Client: The target is a DUF4145 domain-containing protein from unclassified Mesorhizobium: MDYSYTPRDFLYVPHDVWRTYEDACKILPVSPAGSAVISRRCLEDLLLSLGHTQRSLAKQIRSATKTDRPGGMAGTYTAYADMIRCIGNLAAHPFMTSNGLRSFEVEYEDAHWCLEMIEELFDFFYEKPEAFETRTMELQGRLMRLHRP

The starting minibinder is: MSPRERFLKLLLRIVKPFLAEAFGDDAEEILAEIREAIRRALDKGILSIYKIKRDDDGSLYIILDDDDDDDDPALKIKVRRRRR

Predicted complex (target, then binder):
């Protein structure tokens, strides 16, 4: 099992958002809980970059779910966002039980899963739409050159 | 494994110690009920453990909610010890 997680390069993700993701990747082998907390922050940064400026992450996710593309999401991606939020909350906060405060022990695989879901969201919001736009512009340019007077 | 099944297993990992503590031999039957209740909560988009507490009648509450800032009530899963 590879305990390190090498950050993936992204062409179109804003650098500030990518850097938070990179930090979550770097700390994963040292502190899975720390990585999950940073992944939640990365999701906040992502949604801010798309114009969702609500005070809480849950409200940012609801805003994105109510928004049409390109800055909105639905279905599977809303679920990913909510799962990252939940795991990050569990990593950061003890919860009260009848036997006192208790912390959820975040395992490597929990935090790694948060990063996988972040990568899916990066692809959904930035990489796939921008790559498609670039290819479309290339094809249009080739067609215009073929039709030159 | 689907993302929902992965998340369901994570939530069950959270609740299993409390079931064993609260219900002893009955924990496996109650786990099946909890699994179904959590699945229904996931279908509604409720993905967070908000509180685990005991009620005055000895019932165990597992409250699933989304965010600390929201004022909407969590889905409550009330788990009672079966009659013995």
């Amino acid at each position: 099992m590879d305990y390190s997680y090498t950050p993936r390069d992204f062409l179109y993700v804003p650098h500030d958002v990518w850097r938070t993701y990179e930090d979550a990747c770097k700390i994963l082998p040292v502190s899975p809980a720390g990585s999950a907390v940073i992944s939640r922050r990365c999701l906040e940064d992502l949604l801010l970059s798309l114009g969702h400026t609500q005070r809480s992450l849950a409200k940012q996710i609801r805003s994105a779910t109510k928004t049409d593309r390109p800055g909105g999401m639905a279905g599977t991606y809303t679920a990913y966002a909510d799962m990252i939020r939940c795991i990050g909350n569990l990593a950061a906060h003890p919860f009260m039980t009848s036997n006192g405060l208790r912390s959820f022990e975040v395992e490597y695989e929990d935090a790694h899963w948060c990063l996988e879901m972040i990568e899916e969201l990066f692809d959904f919001f930035y990489e796939k739409p921008e790559a498609f736009e670039t290819r479309t512009m290339e094809l249009q340019g080739r067609l215009m050159r073929l039709h030159r007077p | 494994m689907s993302p929902r099944e992965r998340f369901l297993k994570l939530l069950l990992r959270i609740v299993k110690p409390f079931l064993a503590e609260a219900f002893g031999d009955d924990a496996e039957e109650i786990l099946a009920e909890i699994r179904e209740a959590i699945r229904r909560a996931l279908d509604k988009g409720i993905l967070s453990i908000y509180k685990i507490k005991r009620d005055d009648d000895g019932s165990l509450y597992i409250i699933l909610d989304d965010d600390d800032d929201d004022d909407d009530p969590a889905l409550k899963i009330k788990v009672r010890r079966r009659r013995r």

Consultant: Every structure and binding outcome here is computed rather than measured.

Client: As a first step, would Arg6Val/Pro17Asp make the binder better?

Consultant: Probably not; it looks worse than the starting design, and no reliable bound structure emerges. Originally, binder Arg6 lies against target Trp113 and forms a salt bridge with Glu116, while binder Pro17 grazes target Arg102. Valine lacks arginine's reach and charge, which may matter, but either mutation could be responsible.

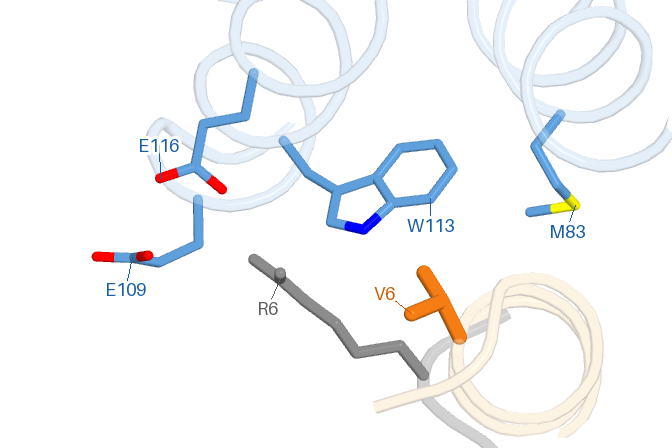
Arg6Val is shown with the old side chain gray, the new one orange, and target Met83, Glu109, Trp113 and Glu116 blue. Only one of the repeated predictions is pictured each time, with dashes for its possible hydrogen bonds; the text goes by what most predictions agree on, which may be fewer bonds.

Client: Would Leu10Phe/Asp69Ile bind any differently from the starting design?

Consultant: No, predicted binding is essentially the same, so the start remains the incumbent. On the binder's first helix, Leu10 touches target Ile87, Phe104 and Asp110. Phenylalanine trades Phe104 for Leu90, plausibly an even exchange of hydrophobic partners. Binder loop position 69 makes no lasting contact either way.

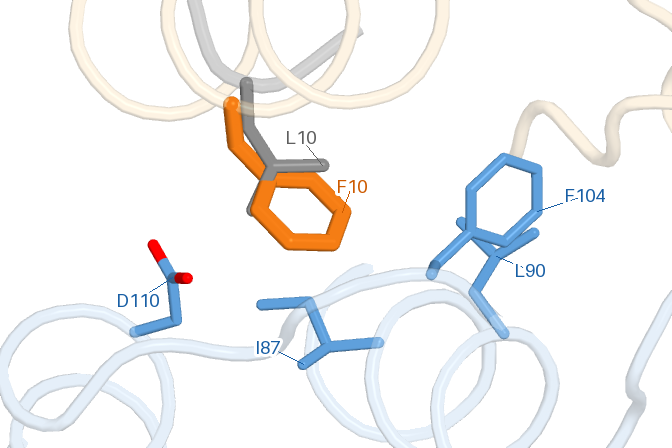
Leu10Phe is shown with target Ile87, Leu90, Phe104 and Asp110.

Client: I'm tempted to drop Leu47Pro/Asp66Thr. Would I miss a better binder?

Consultant: Yes, keep it; it is predicted to bind better and becomes the incumbent. Binder Leu47 rests against target Asp82 and Met83. Proline only brushes target Cys86, and binder Ile46 takes over the vacated surface, perhaps because proline restricts the loop's shape. Binder position 66 skims target Arg85 before and after, and its share of the gain is unclear.

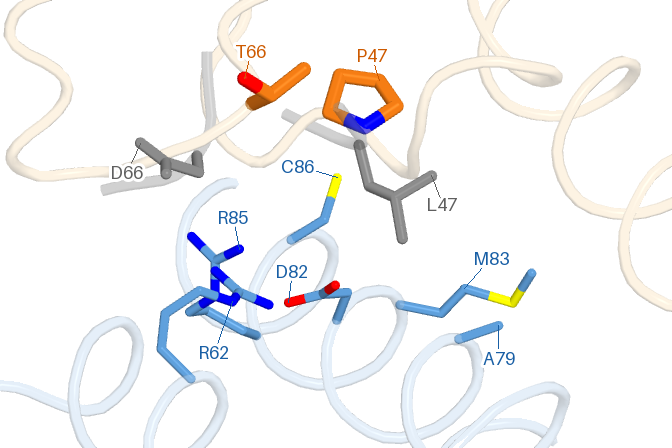
Leu47Pro/Asp66Thr is shown with target Asp82, Met83, Arg85 and Cys86.

Client: Which direction does affinity move with Ile14Val/Phe18Asp?

Consultant: Upward, in the prediction, so both helix mutations carry forward. Binder Val14 keeps target Leu90 and Phe104, loses Phe95 in this model, and adds a backbone hydrogen bond to Arg102. Binder Asp18 gives up the ring's contact with target Phe95 but stays beside Thr97 and Arg102, now forming a salt bridge with the arginine. That charge pairing may outweigh the lost hydrophobic contact.

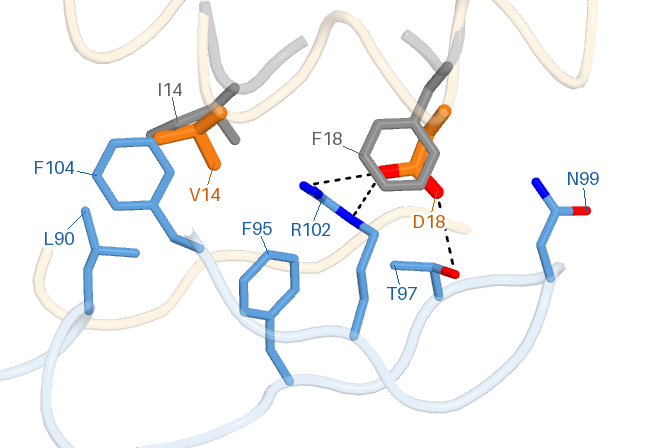
Ile14Val/Phe18Asp is shown with target Leu90, Phe95, Thr97, Arg102 and Phe104.

Client: Does Pro3Ile/Glu21Thr hurt binding?

Consultant: Yes, it is predicted to hurt, and the incumbent stays. Binder Ile3 keeps proline's contact with target Tyr80 and adds Met83, while binder Thr21 sits more snugly against target Asn99 than glutamate does. Binder Asp18 loses some contact with target Arg102, but these changes don't clearly explain the decline.

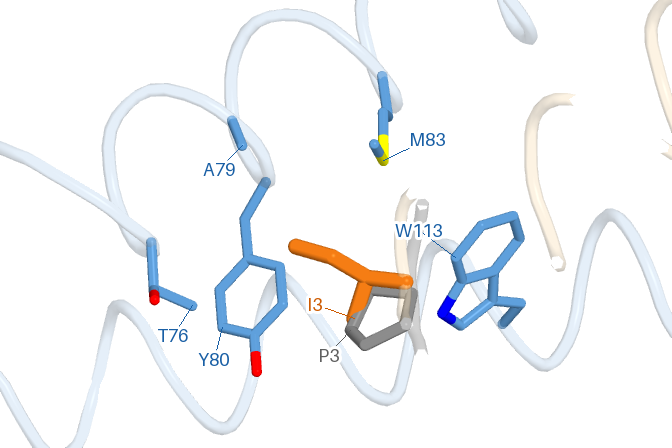
Pro3Ile is shown with target Ala79, Tyr80, Met83 and Trp113.

Client: Would Lys53Leu/Thr66Tyr make the binder better?

Consultant: Probably, yes; predicted binding improves, making this the incumbent. Neither old residue holds a stable contact. Now Leu53, on the binder's first strand, meets target Thr97, and binder loop residue Tyr66 makes a backbone hydrogen bond to target Arg85. Binder Arg6 also gains a salt bridge to target Glu109. Leucine's nonpolar surface may suit threonine's methyl group, though the gain belongs to the pair.

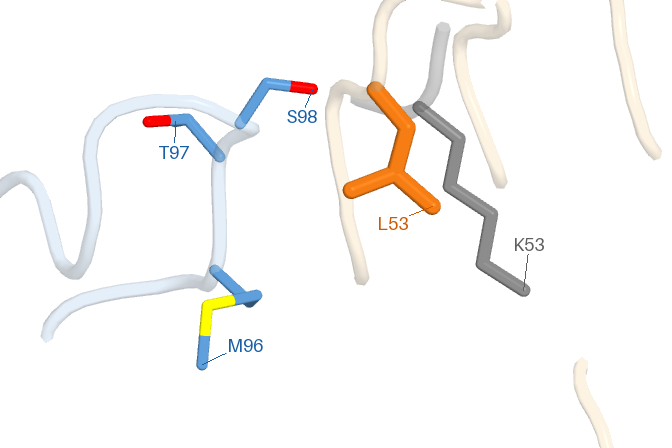
Lys53Leu is shown with target Met96, Thr97 and Ser98.

Client: Would Asp18Phe/Ile46Phe bind any differently from the incumbent?

Consultant: Yes, more weakly, by prediction. Binder position 18 exchanges its salt bridge with target Arg102 for ring contacts with Phe95, Thr97 and Arg102. Binder Phe46 retains isoleucine's target partners, Ala79, Asp82 and Met83, and adds a backbone hydrogen bond to Arg85. Losing the aspartate may be the cost, even though binder Glu21 now pairs with target Arg102.

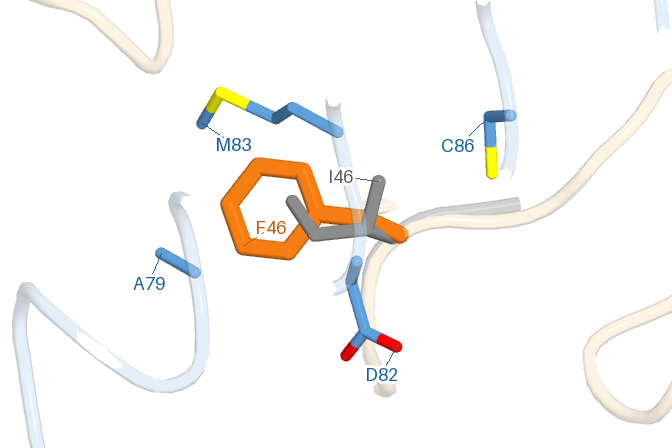
Ile46Phe is shown with target Ala79, Asp82, Met83 and Cys86.

Client: If I skip Ser59Asn/Asp72Pro, am I missing a better binder?

Consultant: No, it is expected to bind about the same, so the incumbent stands. Binder position 59 is on the second strand and 72 is in a loop. Neither engages the target consistently before or after, which fits the outcome.

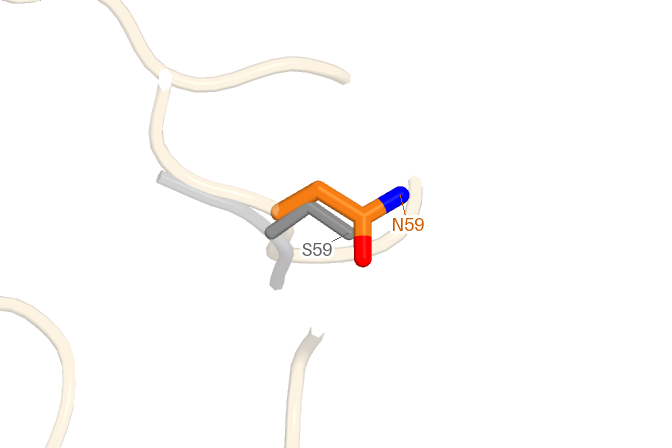
Ser59Asn is shown with no target residue near enough to draw.

Client: Which way does affinity go with Asp18Phe/Pro47Leu?

Consultant: Downward, as modelled. Both mutations restore starting residues. Binder Phe18 again lies against target Phe95, Thr97 and Arg102 without aspartate's salt bridge, and binder Val14 loses its hydrogen bond to that arginine. Binder Leu47, like proline, only grazes target Cys86. Both steps restoring Phe18 fare worse, which suggests aspartate is preferable, although neither isolates it.

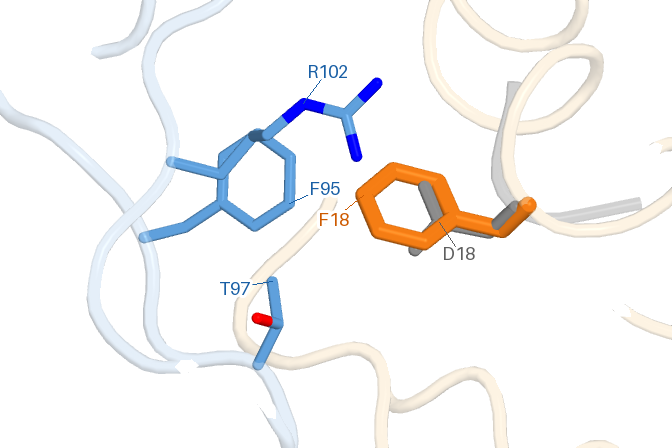
Asp18Phe is shown with target Phe95, Thr97 and Arg102.

Client: Does Arg4Gln/Arg13His hurt binding?

Consultant: Yes, computed binding weakens. Binder Arg13, on the first helix, leans on target Phe104 and forms salt bridges with Glu107 and Asp110. Histidine, shorter and mostly neutral, keeps only Phe104, a plausible reason for the loss. Binder position 4 merely shifts a faint contact from target Met83 to Ala79.

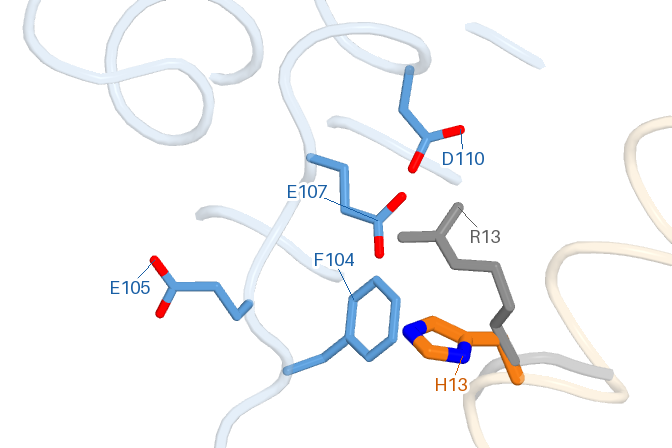
Arg13His is shown with target Phe104, Glu105, Glu107 and Asp110.

Client: Would Leu10Ile/Arg13Tyr improve the binder?

Consultant: Probably not; it looks far worse, and the prediction cannot place it on the target with confidence. In the incumbent, binder Leu10 and Arg13 together cover target Ile87, Phe104, Glu107 and Asp110. Tyrosine offers the acids no positive charge, and isoleucine branches near the backbone, so it may fit the helix less well. Without a dependable structure, both ideas remain inferences.

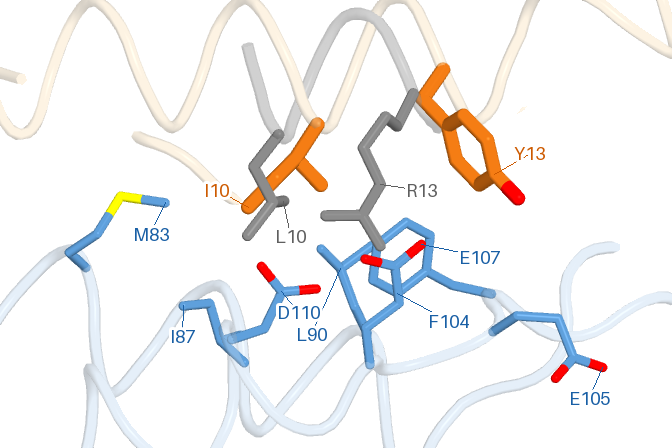
Leu10Ile/Arg13Tyr is shown with target Ile87, Leu90, Phe104, Glu107 and Asp110.

Client: Would Lys16Arg/Lys51Ala bind any differently from the incumbent?

Consultant: No, essentially no differently in the prediction, so it isn't adopted. Binder helix position 16 has no persistent partner either way. On the binder's strand, Ala51 touches target Met96 as lysine does, suggesting the long charged side chain is dispensable. Binder Arg6 also loses its salt bridges to target Glu109 and Glu116 without an evident net cost.

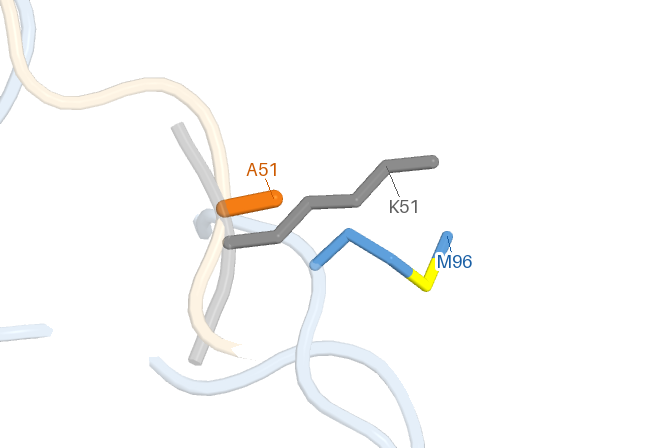
Lys51Ala is shown with target Met96.

Client: I'm inclined to leave out Arg13Lys/Leu53Phe. Would I lose a better binder?

Consultant: No, drop it; predicted binding declines. Binder Lys13 preserves the contact with target Phe104 and the salt bridges to Glu107 and Asp110. Binder position 53 moves from target Thr97 to Ser98, and binder Phe7 loses target Ile87. Arginine's broad tip or leucine's shape may fit better, but the contacts don't settle which.

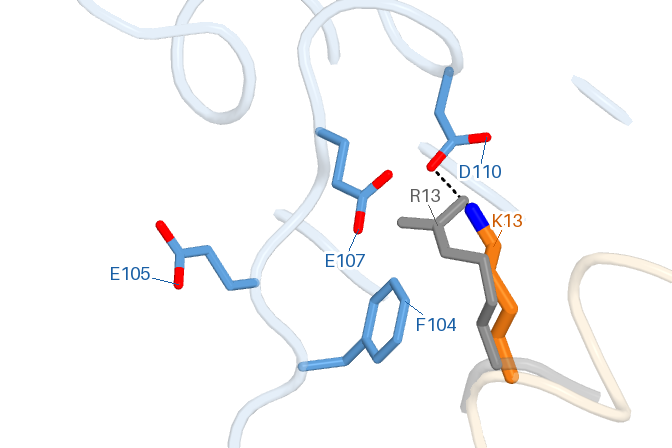
Arg13Lys is shown with target Phe104, Glu105, Glu107 and Asp110.

Client: Where does affinity move with Val14Ala/Pro17Val?

Consultant: Sharply downward, by prediction. In the incumbent, binder Val14 nestles among target Leu90, Phe95 and Phe104. Alanine keeps the backbone hydrogen bond to target Arg102 but reaches only Phe104 in that cluster, probably leaving it underfilled. Binder Val17 also makes lighter contact with target Arg102 than proline does.

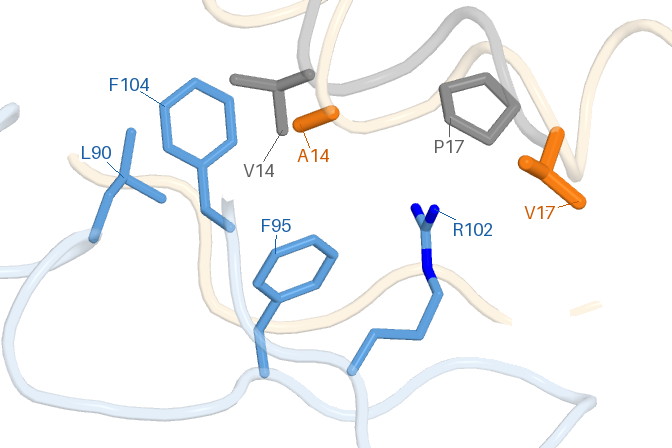
Val14Ala/Pro17Val is shown with target Leu90, Phe95, Arg102 and Phe104.

Client: Does Leu10Lys/Val14Phe hurt binding?

Consultant: Yes, predicted binding suffers badly, and the binder shifts on the target. Binder Lys10 abandons target Ile87 and forms salt bridges with Glu107 and Asp110. Binder Phe14 loses target Leu90 and spreads over Phe95, Arg102, Ser103 and Phe104, while binder Arg6 leaves target Trp113 and Glu116. Added charge and bulk seem to unseat the helix, despite the new salt bridges.

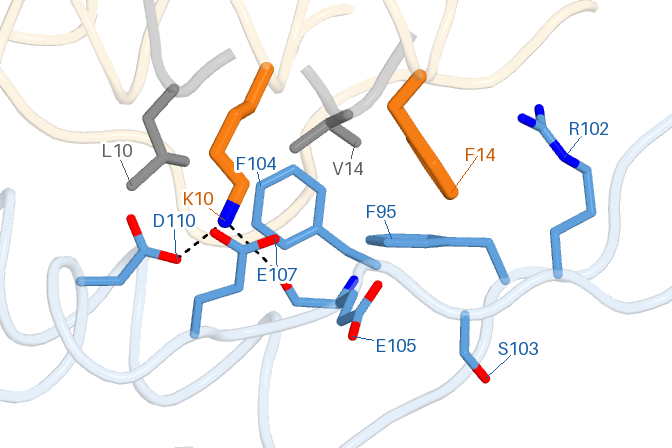
Leu10Lys/Val14Phe is shown with target Phe95, Arg102, Phe104, Glu107 and Asp110.

Client: Would Ile49Pro/Ile52Val make the binder better?

Consultant: Probably not; it looks far worse. Both isoleucines on the binder's strand contact target Phe95, and neither replacement does. Binder position 52 also loses its backbone pairing with target Met96, keeping that with Ser98. Proline lacks an amide hydrogen and may distort the strand, while valine has less reach.

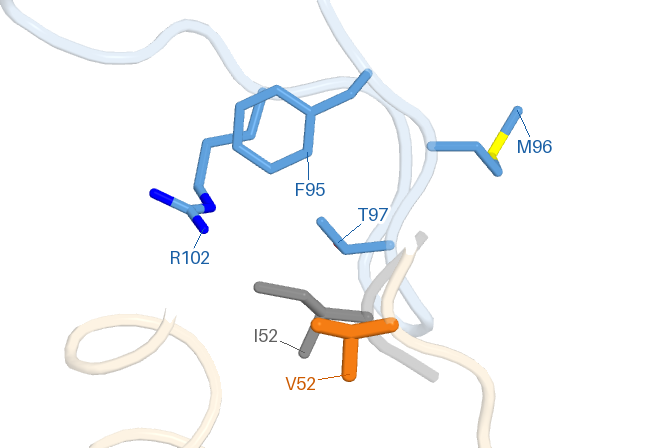
Ile52Val is shown with target Phe95, Met96, Thr97 and Arg102.

Client: Which design comes out best overall?

Consultant: The one carrying Ile14Val/Phe18Asp/Leu47Pro/Lys53Leu/Asp66Tyr, with position 66 passing through threonine. It is predicted to bind far better than the start, with a confidently modelled interface: MSPRERFLKLLLRVVKPDLAEAFGDDAEEILAEIREAIRRALDKGIPSIYKILRDDDGSLYIILDYDDDDDDPALKIKVRRRRR

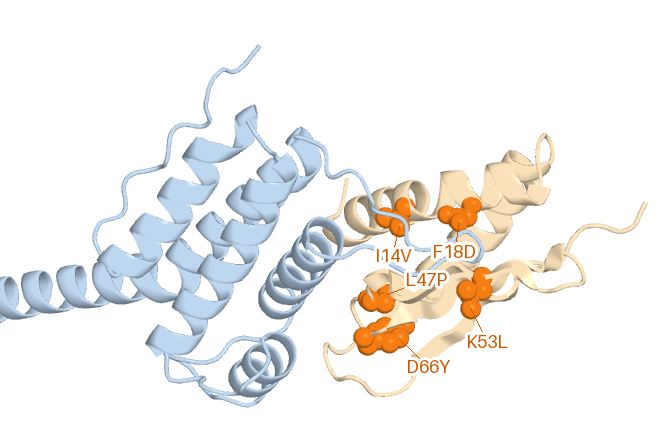
The whole final complex is shown with the target pale blue, the binder pale orange, and side chains that differ from the start as orange spheres.

Client: What does this target want from a binder?

Consultant: The predictions favor a helix with a hydrophobic face, where binder Phe7, Leu10 and Val14 cover target Met83, Ile87, Leu90, Phe95, Phe104 and Trp113. Binder position 10 appears to accept leucine or phenylalanine, and 14 suits a modest branched side chain. Complementary charges border that face: binder Arg13 pairs with target Glu107 and Asp110, and binder Asp18 with target Arg102. Binder Arg6 lies along target Trp113, though its salt bridges seem less essential.

They also favor binder Ile46 against target Met83, with proline beside it, and a strand that pairs with the backbone of target Met96 and Ser98. That strand presents nonpolar Ile49 and Ile52 to target Phe95, and Leu53 to target Thr97.

In the binder, they discourage lysine at 10, alanine or phenylalanine at 14, replacing Arg13, restoring Phe18, and proline at 49. Because every step pairs its mutations, each single-position preference is an inference.